The target is an acyl carrier protein from Acidobacteriota, one of the small helical proteins that carry growing fatty acid chains on an arm attached to a conserved serine.

Target sequence: MSESVSPEVLTRVLRTLAETQKLPFEQVTPEATFEQLNIDSLDGINILFALENEFDINIPDESARLVRNVRQLAEGVQKLINEKPAPAA

The site lies mostly on helices. The target's F34, L42, I45, I47, L48, F49, A64 and L73 offer greasy surface. Around them sit the acids D40, E52, D56 and D61, with R65 as a nearby positive charge and N58 and I59 on a loop.

The binder is an antibody Fv with a heavy chain (HC) and a light chain (LC), each numbered sequentially from its first residue.

Starting binder sequence: VH: EVQLVESGGGVVQPGGSLRLSCAASGFTISNSRMHWVRQAPGKGLEWVSVIDSIGGITYYADSVKGRFSISRDDSKNSLYLQMNSLRTEDTALYYCAKLPYYFTLGFGSLPDDEDVWGQGTTVTVSS VL: QSVLTQPPSASGTPGQRVTISCSGSSSNIGRNDVNWYQQLPGTAPKLLIYSSTNRPSGVPDRFSGSKSGTSASLAISGLQSEDEADYYCAARLRGGRWVFGGGTKLTVL

Predicted starting complex, target first:
Amino acid sequence: MSESVSPEVLTRVLRTLAETQKLPFEQVTPEATFEQLNIDSLDGINILFALENEFDINIPDESARLVRNVRQLAEGVQKLINEKPAPAA
Amino acid sequence: EVQLVESGGGVVQPGGSLRLSCAASGFTISNSRMHWVRQAPGKGLEWVSVIDSIGGITYYADSVKGRFSISRDDSKNSLYLQMNSLRTEDTALYYCAKLPYYFTLGFGSLPDDEDVWGQGTTVTVSS
Amino acid sequence: QSVLTQPPSASGTPGQRVTISCSGSSSNIGRNDVNWYQQLPGTAPKLLIYSSTNRPSGVPDRFSGSKSGTSASLAISGLQSEDEADYYCAARLRGGRWVFGGGTKLTVL
């Protein structure tokens, strides 16, 4: 079952990936695979840590290994955001 | 042979500065996140700093933040640590290290990749 | 005190099994894999266990690692005199930073 991803989160994930990989934003679509974007294992580490910074989250090592495309990555990020405590009022 | 060799250590007074260098051979650092780790005499390992493989993102231990600056020069296959406002508690053996991550996005596991440590360079901060 | 807590010392006699604990939190061991490093006297550390349970090539199978919740453990079976060393657990933090445990001095009696 897919995690519901807000448009804001999805856009921020796509932009972070494009900026980290120095790709045109238009090439980075939710259905793109990491192979299609020419992302190797080192690039994957860089993207993962950039997302942790962007969203102030800790992506579990096991969860990172299971992600196969950009949409799944965004779904994982959304899930971790949803698990954070609400900001103080 | 894969090797990291640190240099630039020495004896300085508190408030002084030193610049450490680390030369890599047998592999290129351009594909790696590179670290400094220190060990005070008779004490344990303390992680100090990391620089990412693209050179844009750095992190520091709280104990050195604002005083130390990590950098890399991939064309010289070298890593550096600029240490300013040195304190006696900075006295340690400083290691340059490659500390691989055994996970990534979308891959089950990374290829076998071993850690690489230098033998360290000694920094002594004393009056 | 270190963020990752290890006993300061451990001991055993040749042939025995020794375990070294590493206690952390949900922000490190609870989310991320644990590495173990061996440091022989006068030498740089060397990776002994990665991803909590795996051995690099060349590390004997009498070394094993495990992880449960926010704690990890290194076990050394068939203890040998050359195992006398300092042992450190390490965990990654957010952003690819690292934290080391305080270290455990293992004495082989």
């Amino acid at each position: 079952m897919s995690e519901s991803v807000s448009p804001e989160v999805l856009t921020r994930v796509l932009r972070t990936l494009a900026e980290t990989q120095k790709l045109p934003f238009e090439q980075v679509t939710p259905e793109a695979t990491f192979e299609q974007l020419n992302i190797d294992s080192l690039d994957g580490i860089n993207i993962l840590f950039a997302l942790e910074n962007e969203f102030d989250i800790n992506i579990p090592d096991e969860s990172a290994r299971l992600v196969r495309n950009v949409r799944q990555l965004a779904e994982g990020v959304q899930k971790l955001i949803n698990e954070k405590p609400a900001p103080a009022a | 042979e894969v090797q990291l060799v640190e240099s630039g250590g020495g004896v300085v007074q508190p408030g002084g500065s030193l610049r450490l260098s680390c030369a890599a051979s047998g592999f290129t650092i351009s594909n790696s996140r590179m670290h400094w780790v220190r060990q005070a005499p008779g004490k344990g390992l303390e992680w100090v700093s990391v620089i990412d493989s693209i050179g844009g993102i750095t992190y520091y231990a709280d104990s050195v933040k604002g005083r130390f600056s990590i950098s890399r020069d991939d064309s010289k296959n070298s890593l550096y640590l600029q240490m300013n406002s040195l304190r006696t508690e900075d006295t340690a053996l400083y290691y340059c290290a490659k500390l691989p991550y055994y996970f990534t996005l979308g891959f089950g596991s990374l290829p076998d990749d071993e850690d690489v440590w230098g033998q360290g360079t000694t920094v002594t901060v004393s009056s | 005190q270190s963020v990752l807590t290890q006993p300061p010392s451990a001991s055993g006699t040749p042939g025995q099994r020794v375990t070294i604990s590493c206690s952390g939190s949900s922000s490190n061991i609870g989310r991320n894999d644990v590495n173990w490093y061996q440091q022989l006297p006068g030498t740089a550390p060397k990776l002994l266990i990665y991803s909590s349970t795996n051995r690099p090539s060349g590390v004997p199978d009498r070394f094993s690692g495990s992880k449960s919740g926010t704690s990890a453990s290194l076990a050394i079976s068939g203890l040998q005199s050359e195992d006398e060393a300092d042992y450190y657990c390490a965990a990654r933090l957010r952003g690819g930073r690292w934290v080391f445990g305080g270290g455990t001095k293992l004495t082989v009696l």

In the starting model, HC L105 and F103, both in CDR-H3, cover much of the greasy surface. LC R92 forms salt bridges with the target's E52 and D61, LC R94 pairs with D56, and LC D33 pairs with R65. Structures and binding changes alike come from a computational model that scores predicted interfaces, not from measurement. Each design below alters the parent, meaning the best design so far.

### Design 1: LC G95L

Put simply, G95L is predicted to make this binder stick to the target more tightly, and it is carried forward. Position 95 is in CDR-L3, where the glycine's backbone hydrogen-bonds to the target's E52. The leucine keeps that bond and adds side-chain packing on E52 and N53. The likely gain is extra contact area where glycine has no side chain to offer. Nearby, LC R94 gives up packing on E52 but gains hydrogen bonds to the backbone of E52 and I57.

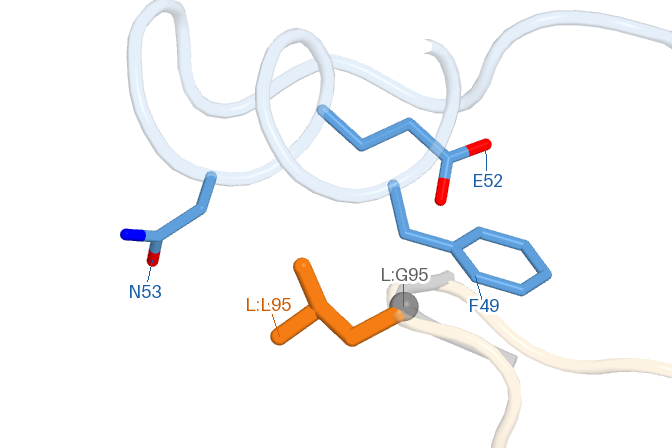
LC G95L, with the old side chain in gray, the new one in orange and the target's F49, E52 and N53 in blue. Each close-up shows one of several predicted models, with close polar atoms joined by dashes; a bond that most other predictions lack is treated as absent in the text.

### Design 2: HC F103I with LC S51R

F103I and S51R in the binder, when compared with the parent, produce much looser predicted binding, so the parent stays. HC F103 packs on the target's L48, F49, D61 and R65. Isoleucine, smaller and not aromatic, loses R65. LC S51, in CDR-L2, hardly meets R65, and its arginine replacement brings a second positive charge close to it. Lost packing and charge repulsion may both contribute, but the pair can't be separated here.

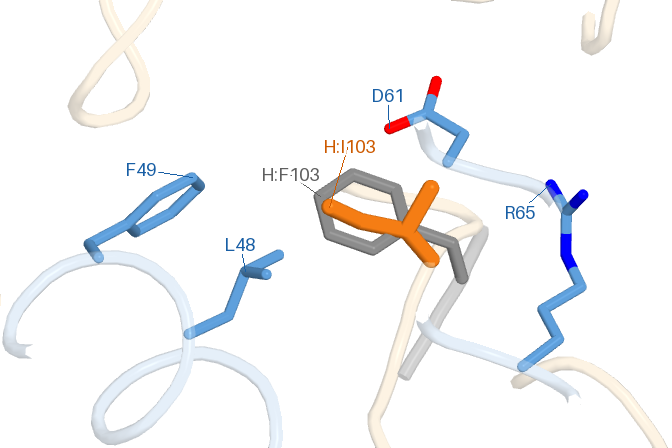
HC F103I beside the target's L48, F49, D61 and R65.

### Design 3: HC T104V with LC R94Y

If this binder is edited by T104V and R94Y, it is expected to bind the target less strongly, and the parent is kept. HC T104, in CDR-H3, hydrogen-bonds to the backbone of the target's S41 and I45. Valine still packs on S41 but, lacking a hydroxyl, loses both bonds. LC R94 gives up its salt bridge with D56 and its backbone bonds, and the tyrosine packs only on N58. Either loss could matter, and this design doesn't say which does.

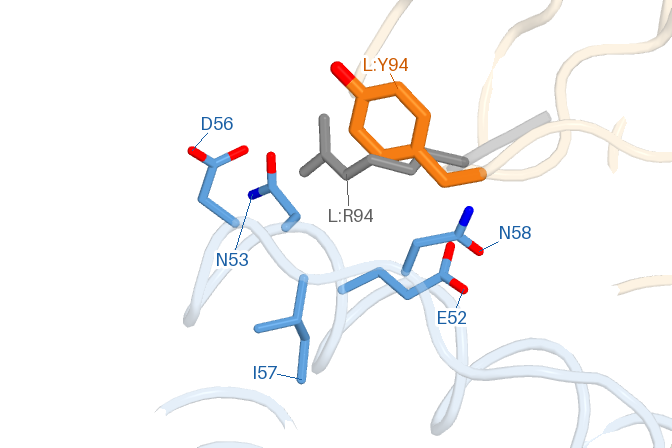
LC R94Y beside the target's E52, N53, D56, I57 and N58.

### Design 4: LC R94T

Put simply, R94T is predicted to make this binder stick to the target less tightly, so it is not kept. Here position 94 changes alone. The threonine packs on the target's E52 and N58, but the salt bridge with D56 and the hydrogen bonds to the backbone of E52 and I57 are gone. A short, uncharged side chain probably can't replace what the long, positive arginine does beside these acids.

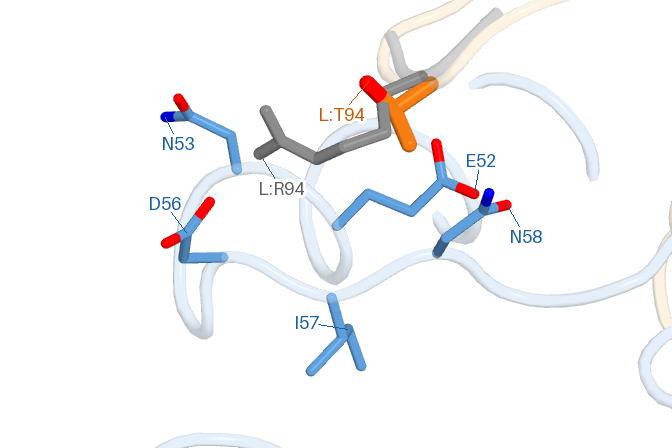
LC R94T beside the target's E52, N53, D56, I57 and N58.

### Design 5: HC G106Q

G106Q in the binder, when compared with the parent, produces looser predicted binding, and the parent stands. HC G106 is in CDR-H3, where its backbone bonds with the backbone of the target's A64 and V67 and also reaches R68. Glutamine keeps the V67 bond, and its side chain bonds to and packs on R68, but the A64 bond disappears. Neighboring HC L105 also loses its packing on A64, and HC T104 its bond to I45. The added bulk probably disturbs a loop that sits close to the target.

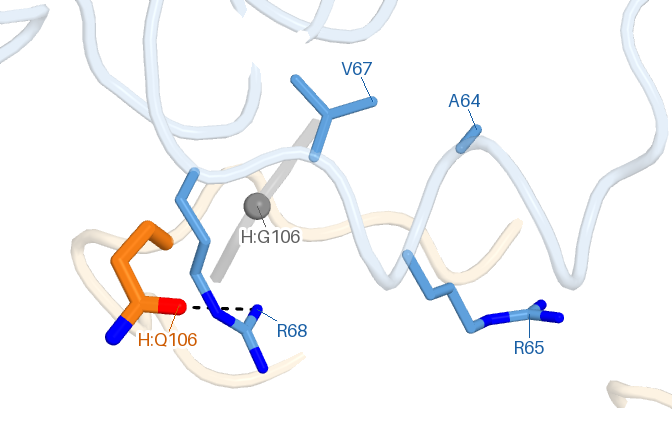
HC G106Q beside the target's A64, R65, V67 and R68.

### Design 6: HC Y102R with LC R31E

If this binder is edited by Y102R and R31E, it is expected to bind the target less strongly, so neither substitution is kept. HC Y102 uses its backbone to bond to the target's R65, and the arginine that replaces it has only slight contact there. LC R31, in CDR-L1, bonds to the backbone of N58, packs on N58 and pairs backbone to backbone with D61. The glutamate keeps only a hydrogen bond to N58. Both substitutions place a charge near a target residue of the same sign, a plausible shared cost, though their effects can't be divided.

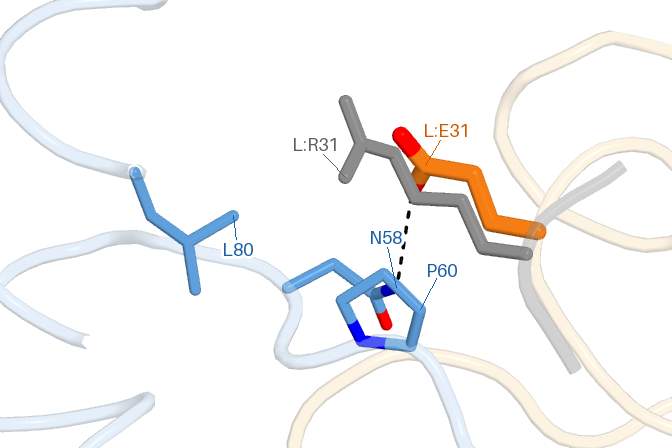
LC R31E beside the target's N58, P60 and L80.

### Design 7: HC I54F with HC F107H

Put simply, I54F and F107H are predicted to make this binder stick to the target more tightly, and both are carried forward. HC I54, in CDR-H2, only grazes the target's T20 and N46, whereas phenylalanine packs on N46. HC F107, in CDR-H3, packs on D40 and S41, whereas histidine lets both go and sits loosely near R65. The larger ring at 54 may help, but the contacts lost at 107 don't explain a gain, and the two were never tested apart.

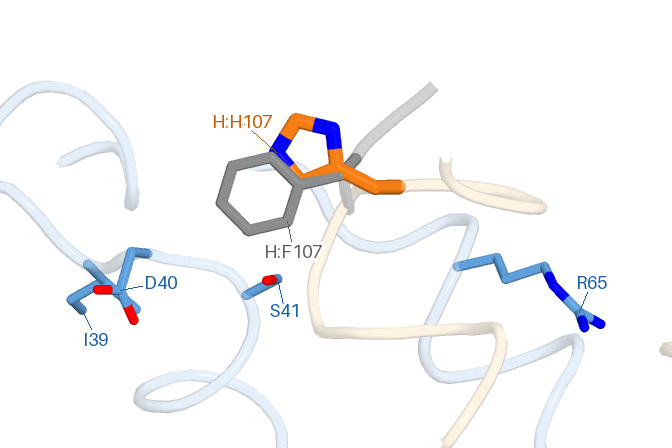
HC F107H beside the target's I39, D40, S41 and R65.

### Design 8: HC L105E

L105E in the binder, when compared with the parent, produces looser predicted binding, and the parent remains. HC L105 packs among the target's F34, G44, I47, L48 and L73. The glutamate keeps no steady contact with the target at all. A charged side chain is a poor match for such greasy surroundings, which likely accounts for the loss. HC Y101 picks up contacts with L48 and D61, but HC F103 loses its packing on D61 and R65.

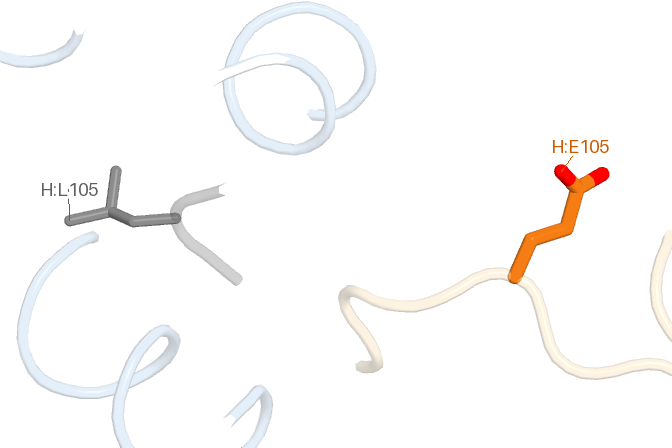
HC L105E, with the old binder laid onto the new pose; no target residue is close enough to be drawn.

### Design 9: HC F103Y

If this binder is edited by F103Y, it is expected to bind the target less strongly, so the phenylalanine stays. Tyrosine keeps the ring and still packs on the target's I45, L48, D61 and R65. It also gains a hydrogen bond to D61, but it loses packing on F49. The added polar hydroxyl may suit this partly greasy spot poorly, and the new bond evidently doesn't make up for it.

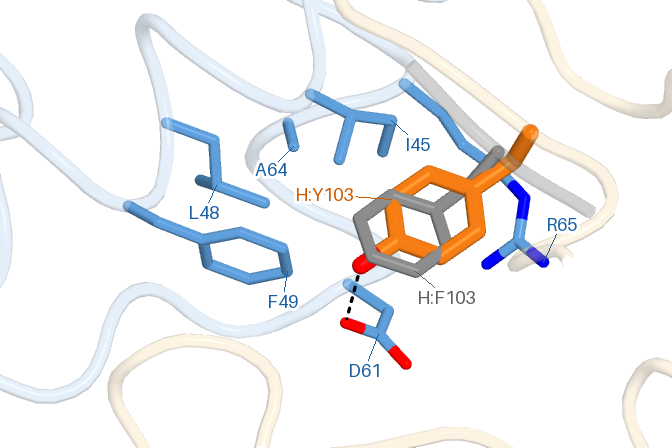
HC F103Y beside the target's I45, L48, F49, D61, A64 and R65.

### Design 10: LC N32H

Put simply, N32H is predicted to make this binder stick to the target more tightly, and it is carried forward. LC N32, in CDR-L1, hydrogen-bonds to the backbone of the target's D61 and packs on that residue. Histidine keeps the packing and bonds to both N58 and D61. Its larger, still polar ring probably lets it engage two neighbors at once.

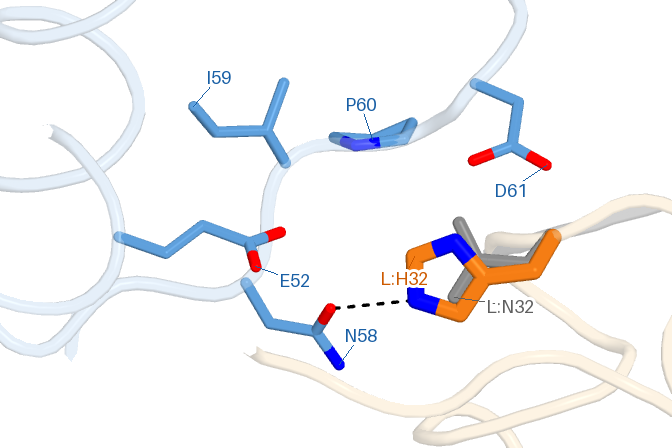
LC N32H beside the target's E52, N58, I59, P60 and D61.

### Design 11: HC T104M with LC R94K

T104M and R94K in the binder, when compared with the parent, produce looser predicted binding, and the parent is unchanged. HC M104 still packs on the target's S41 but loses the threonine's hydrogen bonds to the backbone of S41 and I45. LC K94 keeps the salt bridge with D56 and packing on N58, but drops the arginine's bonds to the backbone of E52 and I57. Lost hydrogen bonding is the likely theme, though the two sites again changed together.

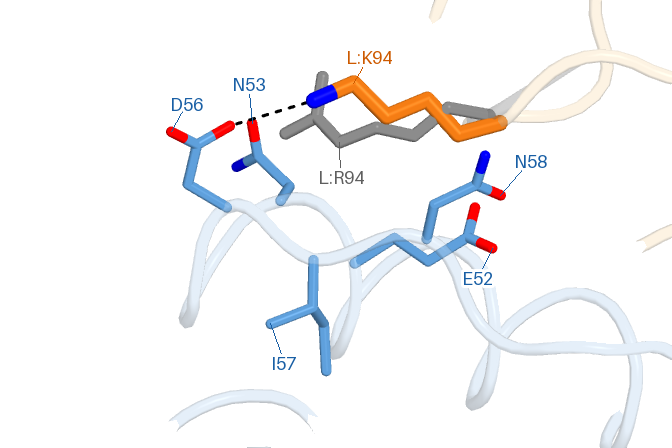
LC R94K beside the target's E52, N53, D56, I57 and N58.

### Design 12: LC R94Y

If this binder is edited by R94Y, it is expected to bind the target about as strongly as before, so the parent is kept. The tyrosine gives up the salt bridge with the target's D56 and the backbone hydrogen bonds, yet packs on E52 and N58. Threonine touched the same two residues and fared worse, so the size of the aromatic ring may be what compensates.

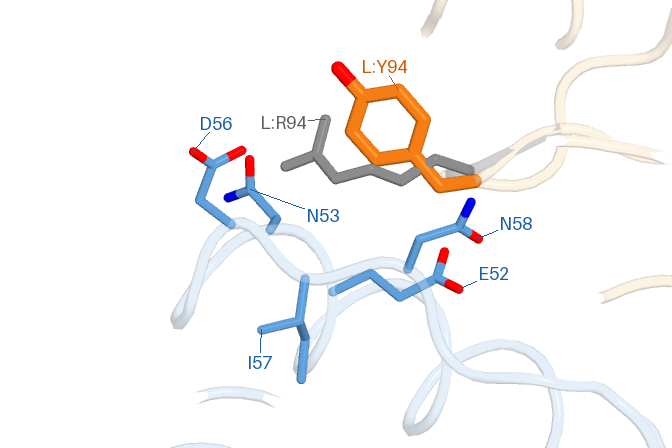
LC R94Y beside the target's E52, N53, D56, I57 and N58.

### Design 13: LC H32D with LC D33N

Put simply, H32D and D33N are predicted to make this binder stick to the target much less tightly, so the parent stays. In the parent, LC H32 bonds to the target's N58 and D61, while LC D33 forms a salt bridge with R65. The model can't place the altered binder with any confidence, so its new contacts can't be read. The substitutions set an acid near D61 and remove the charge that pairs with R65; both are plausible costs, and they are not separated.

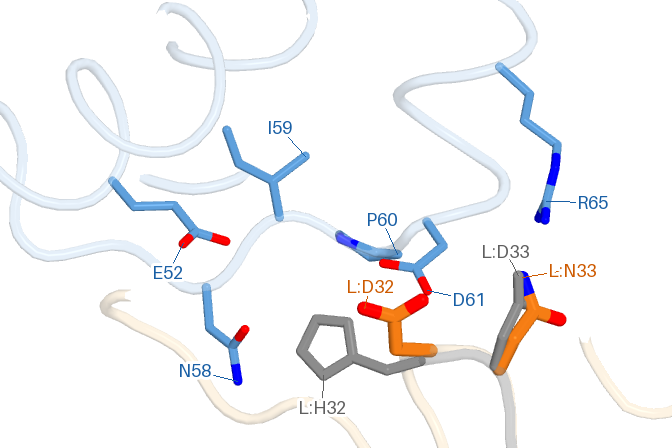
LC H32D and D33N, laid onto the earlier design's pose, beside the target's E52, N58, I59, P60, D61 and R65.

### Design 14: LC S51E with LC G96E

S51E and G96E in the binder, when compared with the parent, produce looser predicted binding, and neither is kept. LC E51 forms a new salt bridge with the target's R65, as opposite charges should. LC G96, in CDR-L3, lightly touches F49 and E52, and its glutamate packs on F49. Meanwhile HC F103 loses its packing on A64 and R65. An added acid near E52 may be one cost, but the pair leaves that open.

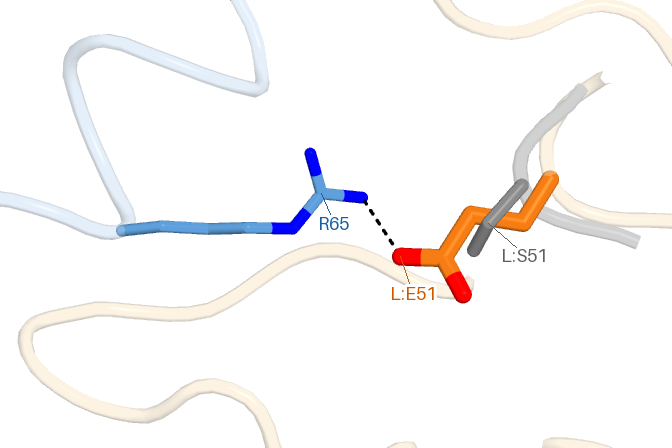
LC S51E beside the target's R65.

### Design 15: LC G96K

If this binder is edited by G96K, it is expected to bind the target less strongly, so the glycine stays. Lysine also packs on the target's F49, but HC R33 loses its own packing there and bonds to N46 instead. As a positive charge fares poorly here too, charge alone is not a sufficient explanation; bulk at 96 may crowd its neighbors.

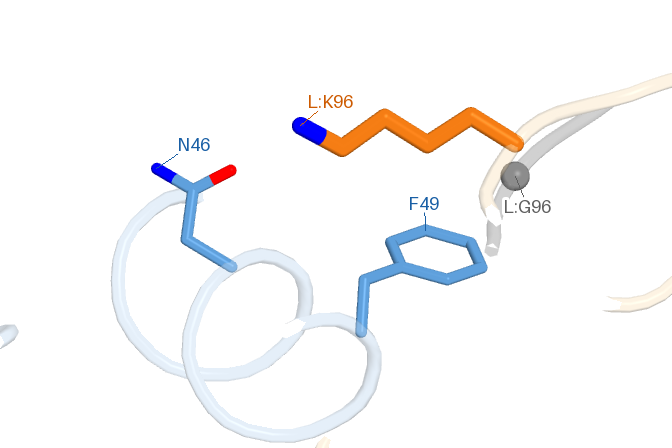
LC G96K beside the target's N46 and F49.

### The final design

The best design is the parent left standing after G96K. It carries LC G95L, HC I54F, HC F107H and LC N32H, and is predicted to bind far more strongly than the starting binder.

Final binder sequence: VH: EVQLVESGGGVVQPGGSLRLSCAASGFTISNSRMHWVRQAPGKGLEWVSVIDSFGGITYYADSVKGRFSISRDDSKNSLYLQMNSLRTEDTALYYCAKLPYYFTLGHGSLPDDEDVWGQGTTVTVSS VL: QSVLTQPPSASGTPGQRVTISCSGSSSNIGRHDVNWYQQLPGTAPKLLIYSSTNRPSGVPDRFSGSKSGTSASLAISGLQSEDEADYYCAARLRLGRWVFGGGTKLTVL

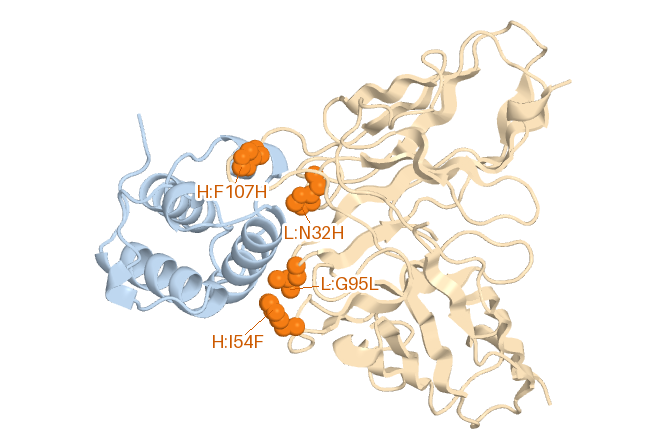
The whole final complex, target in pale blue and binder in pale orange, with the side chains that differ from the start as orange spheres.

### What this target wants from a binder

The predictions favor a greasy center. HC 105 should stay nonpolar to sit among the target's F34, I47 and L73, since glutamate loses that contact. HC 103 favors phenylalanine: tyrosine alone is predicted to be worse, and isoleucine did badly in a pair. HC 106 favors glycine, which lets the backbone meet A64.

Around that center, polar groups should match their partners. HC T104 bonds to the backbone of S41 and I45, and both nonpolar replacements came out worse, though always alongside a change at LC 94. LC 94 accepts arginine or, in the later parent, tyrosine, but not small threonine. LC 32 favors histidine beside N58 and D61. LC D33 pairs with R65 and seems worth keeping, on less certain evidence.

At the light chain's edge, leucine at LC 95 adds useful packing, while LC 96 is best left as glycine. HC I54F and F107H helped only as a pair, and neither side chain keeps a clear contact in the final model, so their separate value is unknown. Above all, avoid charge in the greasy center, and be wary of placing acids near D61 or positive charges near R65.